# An antibody against beta-L-arabinobiosidase, round by round

The starting design is an antibody Fv, a pair of heavy and light variable domains, set against a patch of strands and loops on beta-L-arabinobiosidase (HypBA2) from Bifidobacterium longum subsp. longum.

Target: TNVDSASKSTTNVAKDADVTGTTYAEKDTNYPAKNAVDGKTVMESFWGTKGSENKTDTLNIKFKDGKQKIDDIRLYFYQSSSSQTISGYAEPANYKLEYQKDDGTWAPIADQVRTPNYAGANYNRIQFTPVETTTIRVTFTPQAGMAVGVKEIEAYNT

Starting design: VH: QVQLVQSGAEVKKPGASVKVSCKAFGYTFTSYFLHWVRQAPGQGLEWVGWIIPNSGITNYAQKFQGRVTMTRDTSISTAYMELSRLRSDDTAVYYCARIWYSYDAFDIWGQGTMVTVSS VL: DIQMTQSPSSVSASVGDRVTIACRASESISSSLNWYQQRPGKAPQLLIYAASYLQSGVPSRFSGSGSGTDFTLTINSLQPEDFATYYCQQMWWYPYTFGGGTKLEIK

Predicted starting complex, target first:
Amino acid sequence: TNVDSASKSTTNVAKDADVTGTTYAEKDTNYPAKNAVDGKTVMESFWGTKGSENKTDTLNIKFKDGKQKIDDIRLYFYQSSSSQTISGYAEPANYKLEYQKDDGTWAPIADQVRTPNYAGANYNRIQFTPVETTTIRVTFTPQAGMAVGVKEIEAYNT
Amino acid sequence: QVQLVQSGAEVKKPGASVKVSCKAFGYTFTSYFLHWVRQAPGQGLEWVGWIIPNSGITNYAQKFQGRVTMTRDTSISTAYMELSRLRSDDTAVYYCARIWYSYDAFDIWGQGTMVTVSS
Amino acid sequence: DIQMTQSPSSVSASVGDRVTIACRASESISSSLNWYQQRPGKAPQLLIYAASYLQSGVPSRFSGSGSGTDFTLTINSLQPEDFATYYCQQMWWYPYTFGGGTKLEIK
């Protein structure tokens, strides 16, 4: 069948984003915030919060190409297992998604449909009413006794 | 219609335990965190803790740690809060409340369960 | 624990008045601040989430503002059904604490 070419964008606008607004710099540089936007979802490339004294930590994603229209965010979490050497990580108990308005203030992303509903151990897709913004941020509430590892965050206009 | 329906009022003596139920209607029980909040007569609101119905994972306010247990039965869409070693200052209305994971707000509350602890 | 300080504790006002209620957090909570209305004998009901966003079905005479530590609920042109107790609540970190409440009474 012929498919109309009026499809949505397939470009991940979060790739190589500026993450300097992120609330925690990992003391061990192996897990810095840039790992969450490097385009890799493999287990050794993640932003890790282990060692953070903050109650929550916020990953800040300023898009490389400025203001973008997005309606689809994908989050990939790292979790420790018996087959891996990096311990103390699990998906968060919850995460909050916000975008920056033109006046510099932050707003919640409205009308979210999450797949899965709770933070999934690896892949999470969040679809929502489109926003136009230069910057998104995600604030993570960790499970008790665990740190949060983000392998990748992606943003699309689908 | 979306609602949370709680069990009836309880009168207990100090040292006893109480178990309050909260049954969900009109929505997918396992899709939302369930929180418990209490309100002593004439007083403000106090958060007790939450449960994730799908996994059973809980988080309790420190002042209740060791005395509160939150559980659920997903087959009947019902959550439970049990508070043990009751004392007179546990007298309160106990509410269950749903949080929609994306907004972090209590959008639906149960009607409340009065628990009275008296000698 | 994050302390939420609410003022005033009560206010007397007339139908048609404008009322402002303040809420202060002991540390920054970003915009993770909700407002609830509680009528006598009833469970609280959500009015505003994320500091300034109205819950579905809430009249536009209600508005919220603020971020960080200082937040305000404003009710424009009070109606008879608005006489109730109002609570702010932070959802930044557990325990998720509430303000002490503001009782709005008819004058």

Numbering runs sequentially along each chain. Antibody residues are marked heavy or light, and all others belong to the target.

The first two heavy loops gather around target Tyr118, while the third, CDR-H3, reaches Asn94, Lys96 and the stretch from Asp111 to Asn117. The light loops cover Lys55, Lys96, Pro108 and Thr139. All structures and binding effects here are a prediction model's presumably reasonable guesses, not measurements.

## The heavy loops by Gln112 and Gln143

Problem: Round 1 puts asparagine in place of heavy Ile57, which grazes Gln143, and alanine in place of heavy Ser102, which rests against Gln112. What does the pair do?

Solution: Predicted affinity increases greatly, and both edits carry forward. The new residues keep the same partners, but heavy Tyr101 shifts its packing from Arg114 to Asn94 and Tyr118. Alanine may help CDR-H3 settle, though neither edit is tested alone.

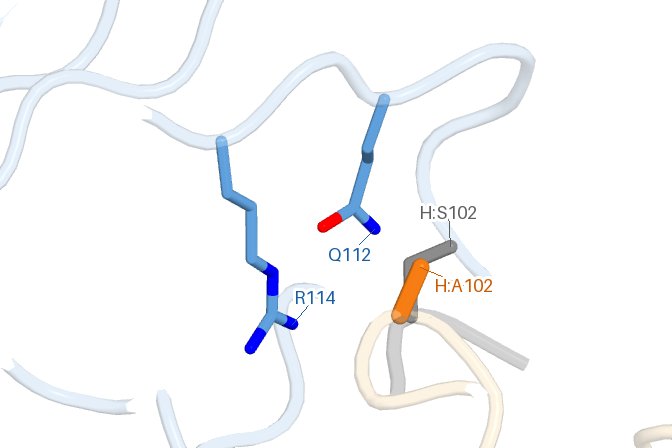
Alanine (orange) in place of heavy Ser102 (gray), with target Gln112 and Arg114 (blue). Dashes in these pictures mark polar contacts in a single prediction; a bond that most other predictions lack is treated as absent in the text.

## Around Lys96 and Pro108

Problem: In CDR-L3, the side chain of light Met91 only brushes Lys96. What happens with glutamate in its place in round 2?

Solution: Predicted binding stays about level with the best design so far, so methionine remains. Glutamate forms a salt bridge with Lys96, while heavy Phe33 and heavy Trp50 leave Ala93. The cost of stripping water from the charges may cancel their attraction.

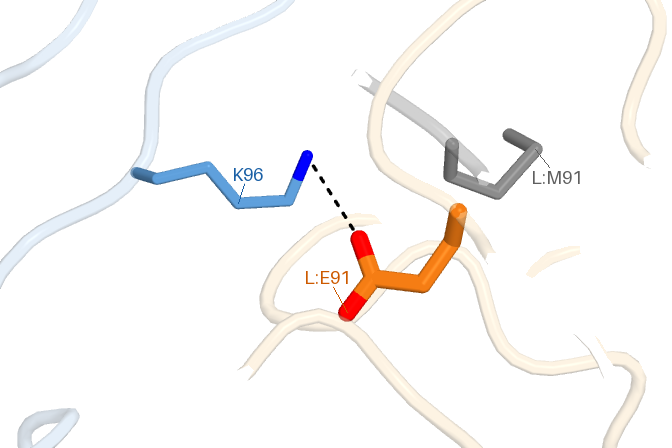
Glutamate in place of light Met91, with target Lys96.

Problem: Heavy Tyr103 lies against Pro108 and hydrogen-bonds to the backbone of Ile109 and Asp111. How does tryptophan fare in its place in round 3?

Solution: The model sees little difference, and tyrosine stays. The larger ring meets Lys96, Glu98 and Pro108 but lacks those hydrogen bonds, apparently an even trade.

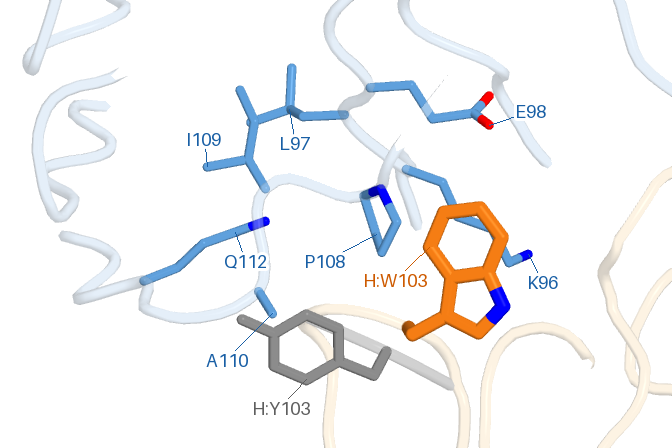
Tryptophan in place of heavy Tyr103, with target residues including Lys96, Glu98 and Pro108.

Problem: Round 4 tries threonine in place of light Met91, at the same glancing contact with Lys96. What does a shorter side chain do?

Solution: This design is predicted to bind better, and threonine is kept. It too only skims Lys96, but CDR-H3 gains contacts with the Ala93 backbone, Gln112 and Arg114, even as light Glu27 loses its salt bridge to Lys55. A residue more compact than methionine or glutamate may give the neighboring heavy loop room.

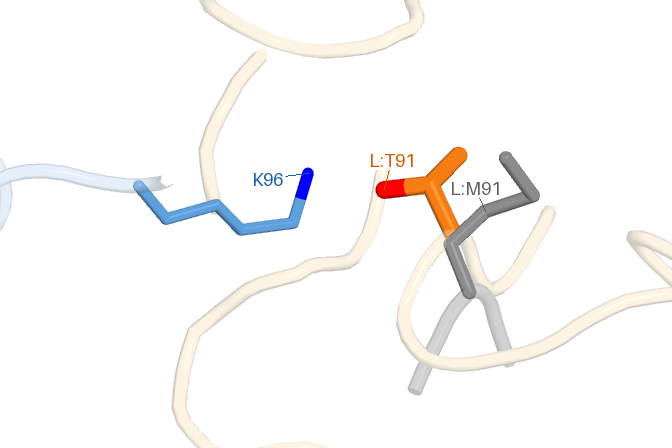
Threonine in place of light Met91, with target Lys96.

## The Asn117 and Tyr118 loop

Problem: Round 5 puts leucine in place of heavy Tyr101 and serine in place of heavy Asp104. The tyrosine touches Ala93, Asn94, Asn117 and Tyr118 and hydrogen-bonds to the Ala93 backbone. The aspartate hydrogen-bonds to Asn94 and forms a salt bridge with Lys96. What follows?

Solution: Predicted affinity decreases, and both edits are dropped. Leucine retains Asn94 and Tyr118 but misses Ala93 and Asn117, while serine hydrogen-bonds to both of aspartate's partners. Losing the ring, the charge or both could be responsible.

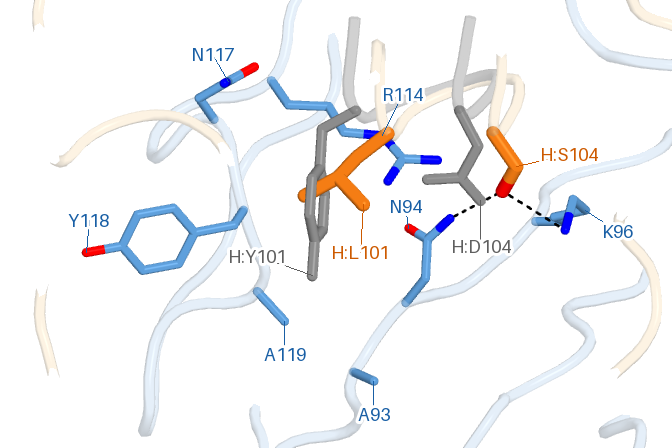
Leucine in place of heavy Tyr101 and serine in place of heavy Asp104, with target residues including Asn94, Lys96 and Tyr118.

Problem: Round 6 tries valine in place of heavy Tyr101, with its contacts as above, and valine in place of light Tyr53, which touches Pro108 and Ala110 and hydrogen-bonds to the Pro108 backbone. How do the valines fare?

Solution: By the model, this variant is less likely to bind, so both tyrosines stay. Heavy Val101 reaches Asn117 and Tyr118 but not Ala93, and light Val53 keeps only Ala110. The small side chains probably cover too little surface, though their effects cannot be separated.

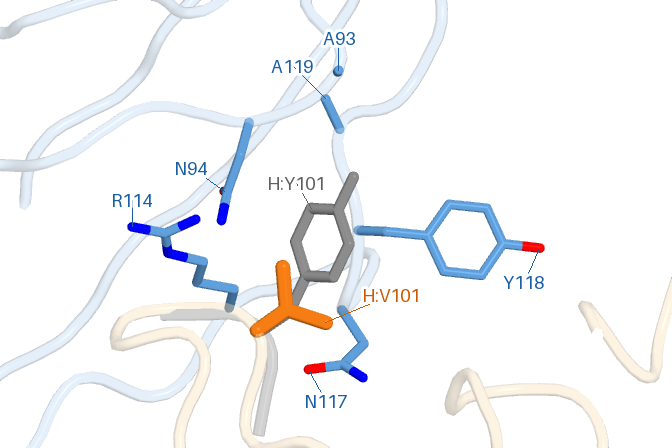
Valine in place of heavy Tyr101, with target residues including Ala93, Asn117 and Tyr118.

Problem: Round 7 puts histidine in place of that same heavy Tyr101, and tyrosine in place of light Trp93, which lies across Lys55, Thr56 and Thr141. What comes of exchanging rings?

Solution: The design is more likely to bind, by the model, and both edits carry forward. Heavy His101 sits against Asn117 and Tyr118 with a backbone hydrogen bond to Arg114, while light Tyr93 keeps only Lys55. Nearby, heavy Ile52 meets Tyr118 and light Trp92 meets Lys96. A flat ring may suit heavy position 101, but every edit there comes with a second one.

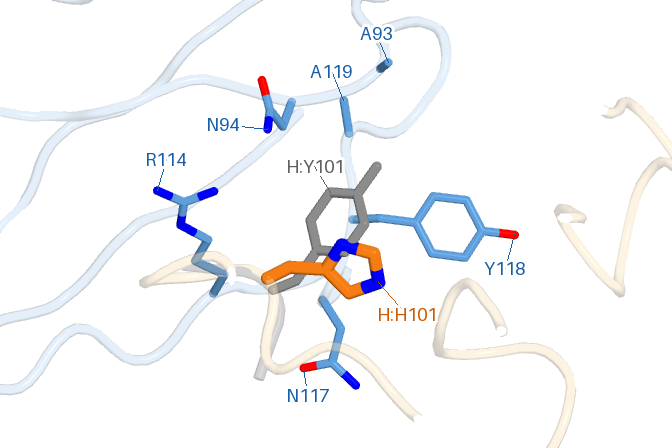
Histidine in place of heavy Tyr101, with target residues including Arg114, Asn117 and Tyr118.

## Beside Gln143

Problem: Heavy Asn57 in CDR-H2 makes only faint contact with Gln143. What does threonine do in its place in round 8?

Solution: Predicted affinity hardly moves, and asparagine remains. Threonine finds no consistent target partner, suggesting that the Gln143 contact contributes little.

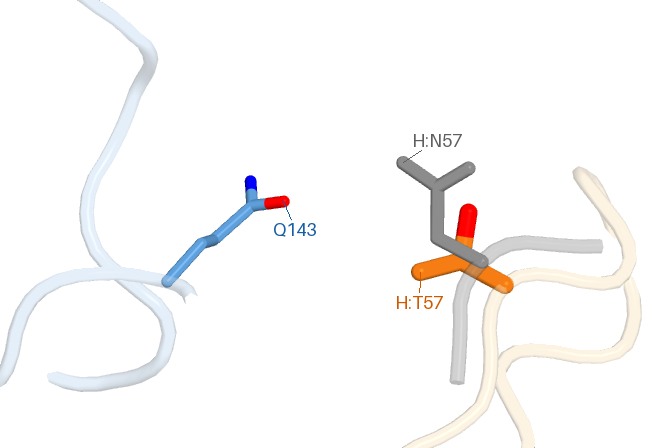
Threonine in place of heavy Asn57, with target Gln143.

## The Asn94 and Lys96 strand

Problem: Heavy Asp104 still has its hydrogen bond to Asn94 and salt bridge to Lys96. What if phenylalanine takes its place in round 9?

Solution: The variant is predicted to bind far worse and is set aside. The ring leans on Asn94 without either polar interaction, and contacts from heavy His101 to Arg114 and heavy Ile52 to Tyr118 disappear. Its rigid bulk may disturb the surrounding loops.

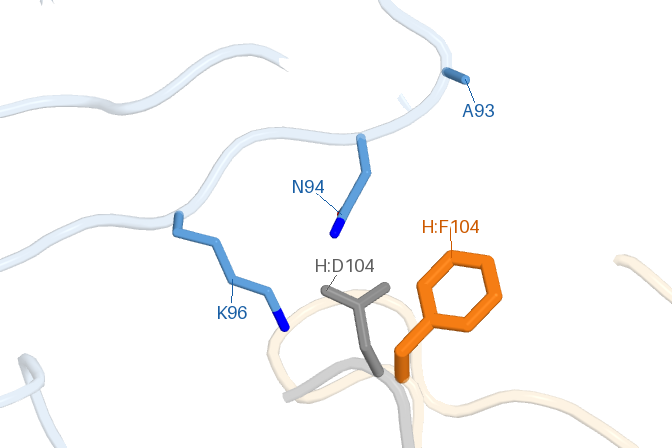
Phenylalanine in place of heavy Asp104, with target Ala93, Asn94 and Lys96.

Problem: How does methionine fare in place of heavy Asp104, facing the same two partners, in round 10?

Solution: Predicted binding is about unchanged, and aspartate stays. Methionine rests on Asn94 with no salt bridge, and the heavy His101 bond to Arg114 is again lost. Those losses alone therefore seem insufficient to explain the phenylalanine result. A flexible chain may fit where a ring cannot.

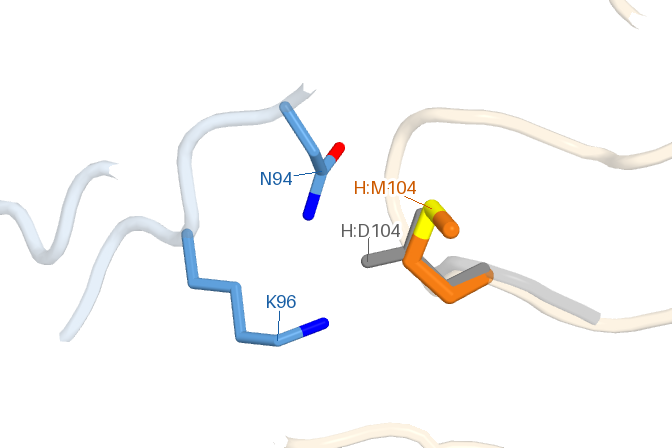
Methionine in place of heavy Asp104, with target Asn94 and Lys96.

Problem: Round 11 puts glutamate in place of heavy Asp104, lengthening the partner of Asn94 and Lys96 by one carbon. What changes?

Solution: Predicted affinity increases slightly, making this the best design so far. Glutamate lies against Asn94 but keeps neither the hydrogen bond nor the salt bridge. The contacts do not explain the small gain.

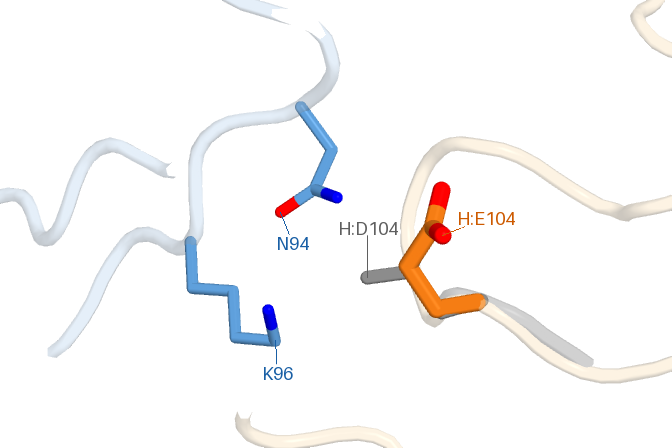
Glutamate in place of heavy Asp104, with target Asn94 and Lys96.

## The Ile109 loop and the rim

Problem: Heavy Tyr103 now touches Gln112 and hydrogen-bonds to the backbone of Ile109, Asp111 and Gln112. What happens in round 12, when phenylalanine in its place removes the hydroxyl?

Solution: The model rates the two about equally, so tyrosine remains. Phenylalanine nestles against Ile109 and Ala110, and this nonpolar contact may offset the missing hydrogen bonds.

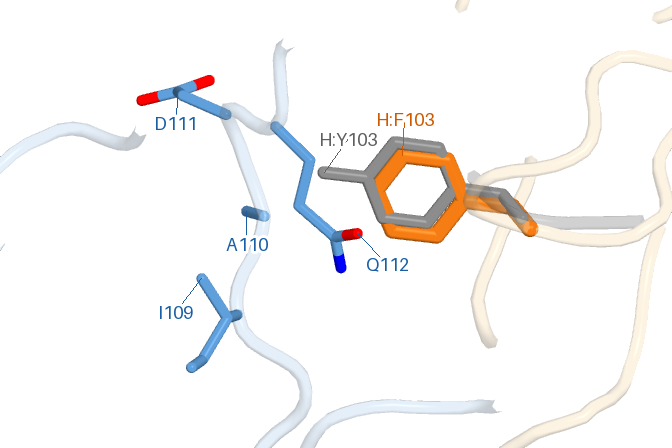
Phenylalanine in place of heavy Tyr103, with target Ile109, Ala110, Asp111 and Gln112.

Problem: Round 13 tries histidine in place of heavy Asn57, which still grazes Gln143. What does a ring do here?

Solution: Predicted affinity holds roughly steady, and asparagine stays. Histidine makes the same faint contact, probably too peripheral to matter.

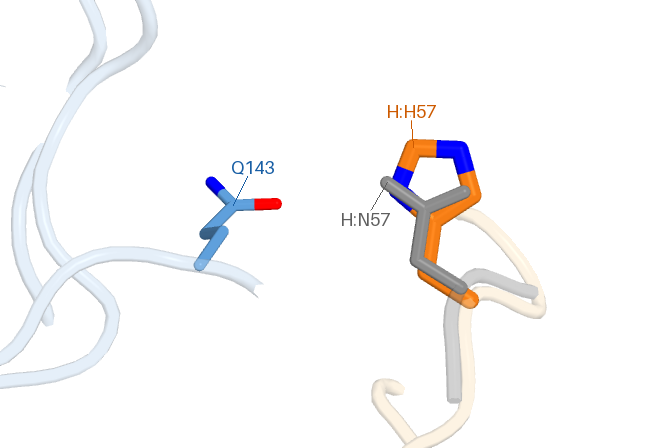
Histidine in place of heavy Asn57, with target Gln143.

Problem: Light Ser30 in CDR-L1 hydrogen-bonds to Glu98. How does tryptophan fare in its place in round 14?

Solution: It is predicted to bind about as well, and serine is retained. Tryptophan reaches Thr58 and Arg137, but the Glu98 bond goes, as does the backbone bond from heavy Thr30 to Tyr118. Gains and losses appear to balance.

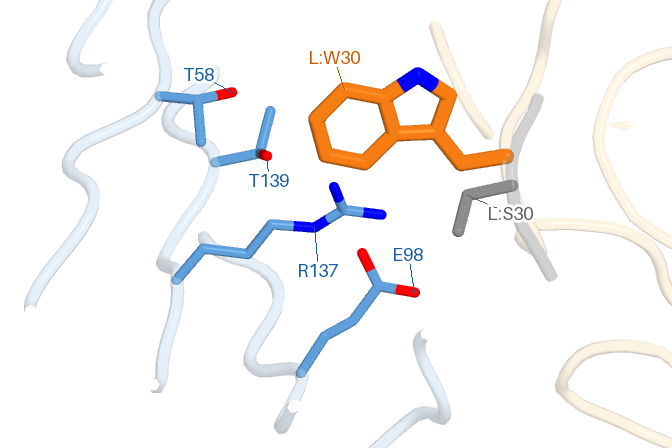
Tryptophan in place of light Ser30, with target Thr58, Glu98, Arg137 and Thr139.

## The whole interface

The best design overall comes from round 11 and is predicted to bind far better than the start. It carries heavy Asn57, heavy His101, heavy Ala102, heavy Glu104, light Thr91 and light Tyr93.

Final design: VH: QVQLVQSGAEVKKPGASVKVSCKAFGYTFTSYFLHWVRQAPGQGLEWVGWIIPNSGNTNYAQKFQGRVTMTRDTSISTAYMELSRLRSDDTAVYYCARIWHAYEAFDIWGQGTMVTVSS VL: DIQMTQSPSSVSASVGDRVTIACRASESISSSLNWYQQRPGKAPQLLIYAASYLQSGVPSRFSGSGSGTDFTLTINSLQPEDFATYYCQQTWYYPYTFGGGTKLEIK

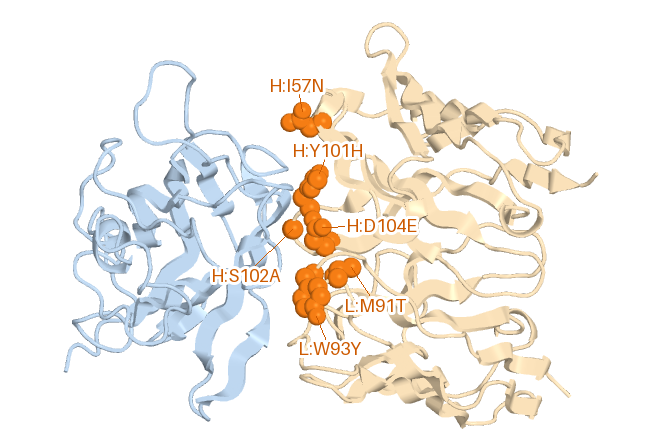
The final complex, with the target pale blue, the binder pale orange and side chains that differ from the start as orange spheres.

In the predictions, CDR-H3 carries much of the interface, spanning target Asn94 and the stretch from Ile109 to Tyr118. Heavy Phe33 and heavy Ile52 add nonpolar contact with Tyr118, while CDR-L3 hydrogen-bonds to Asn94 and Lys96.

The predictions favor compact threonine at light 91 and, narrowly, glutamate at heavy 104, where aspartate and methionine also serve. With less certainty, because the edits come in pairs, they favor histidine at heavy 101, alanine at heavy 102 and tyrosine at light 93. Heavy 103 accepts any of the three large aromatics, and heavy 57 accepts several polar residues.

They argue most strongly against phenylalanine at heavy 104, and more tentatively against trading the rings at heavy 101 and light 53 for branched aliphatic chains. An added salt bridge at light 91 or extra bulk at light 30 brings no predicted gain, so on this surface a new contact has to be weighed against what the neighboring loops give up.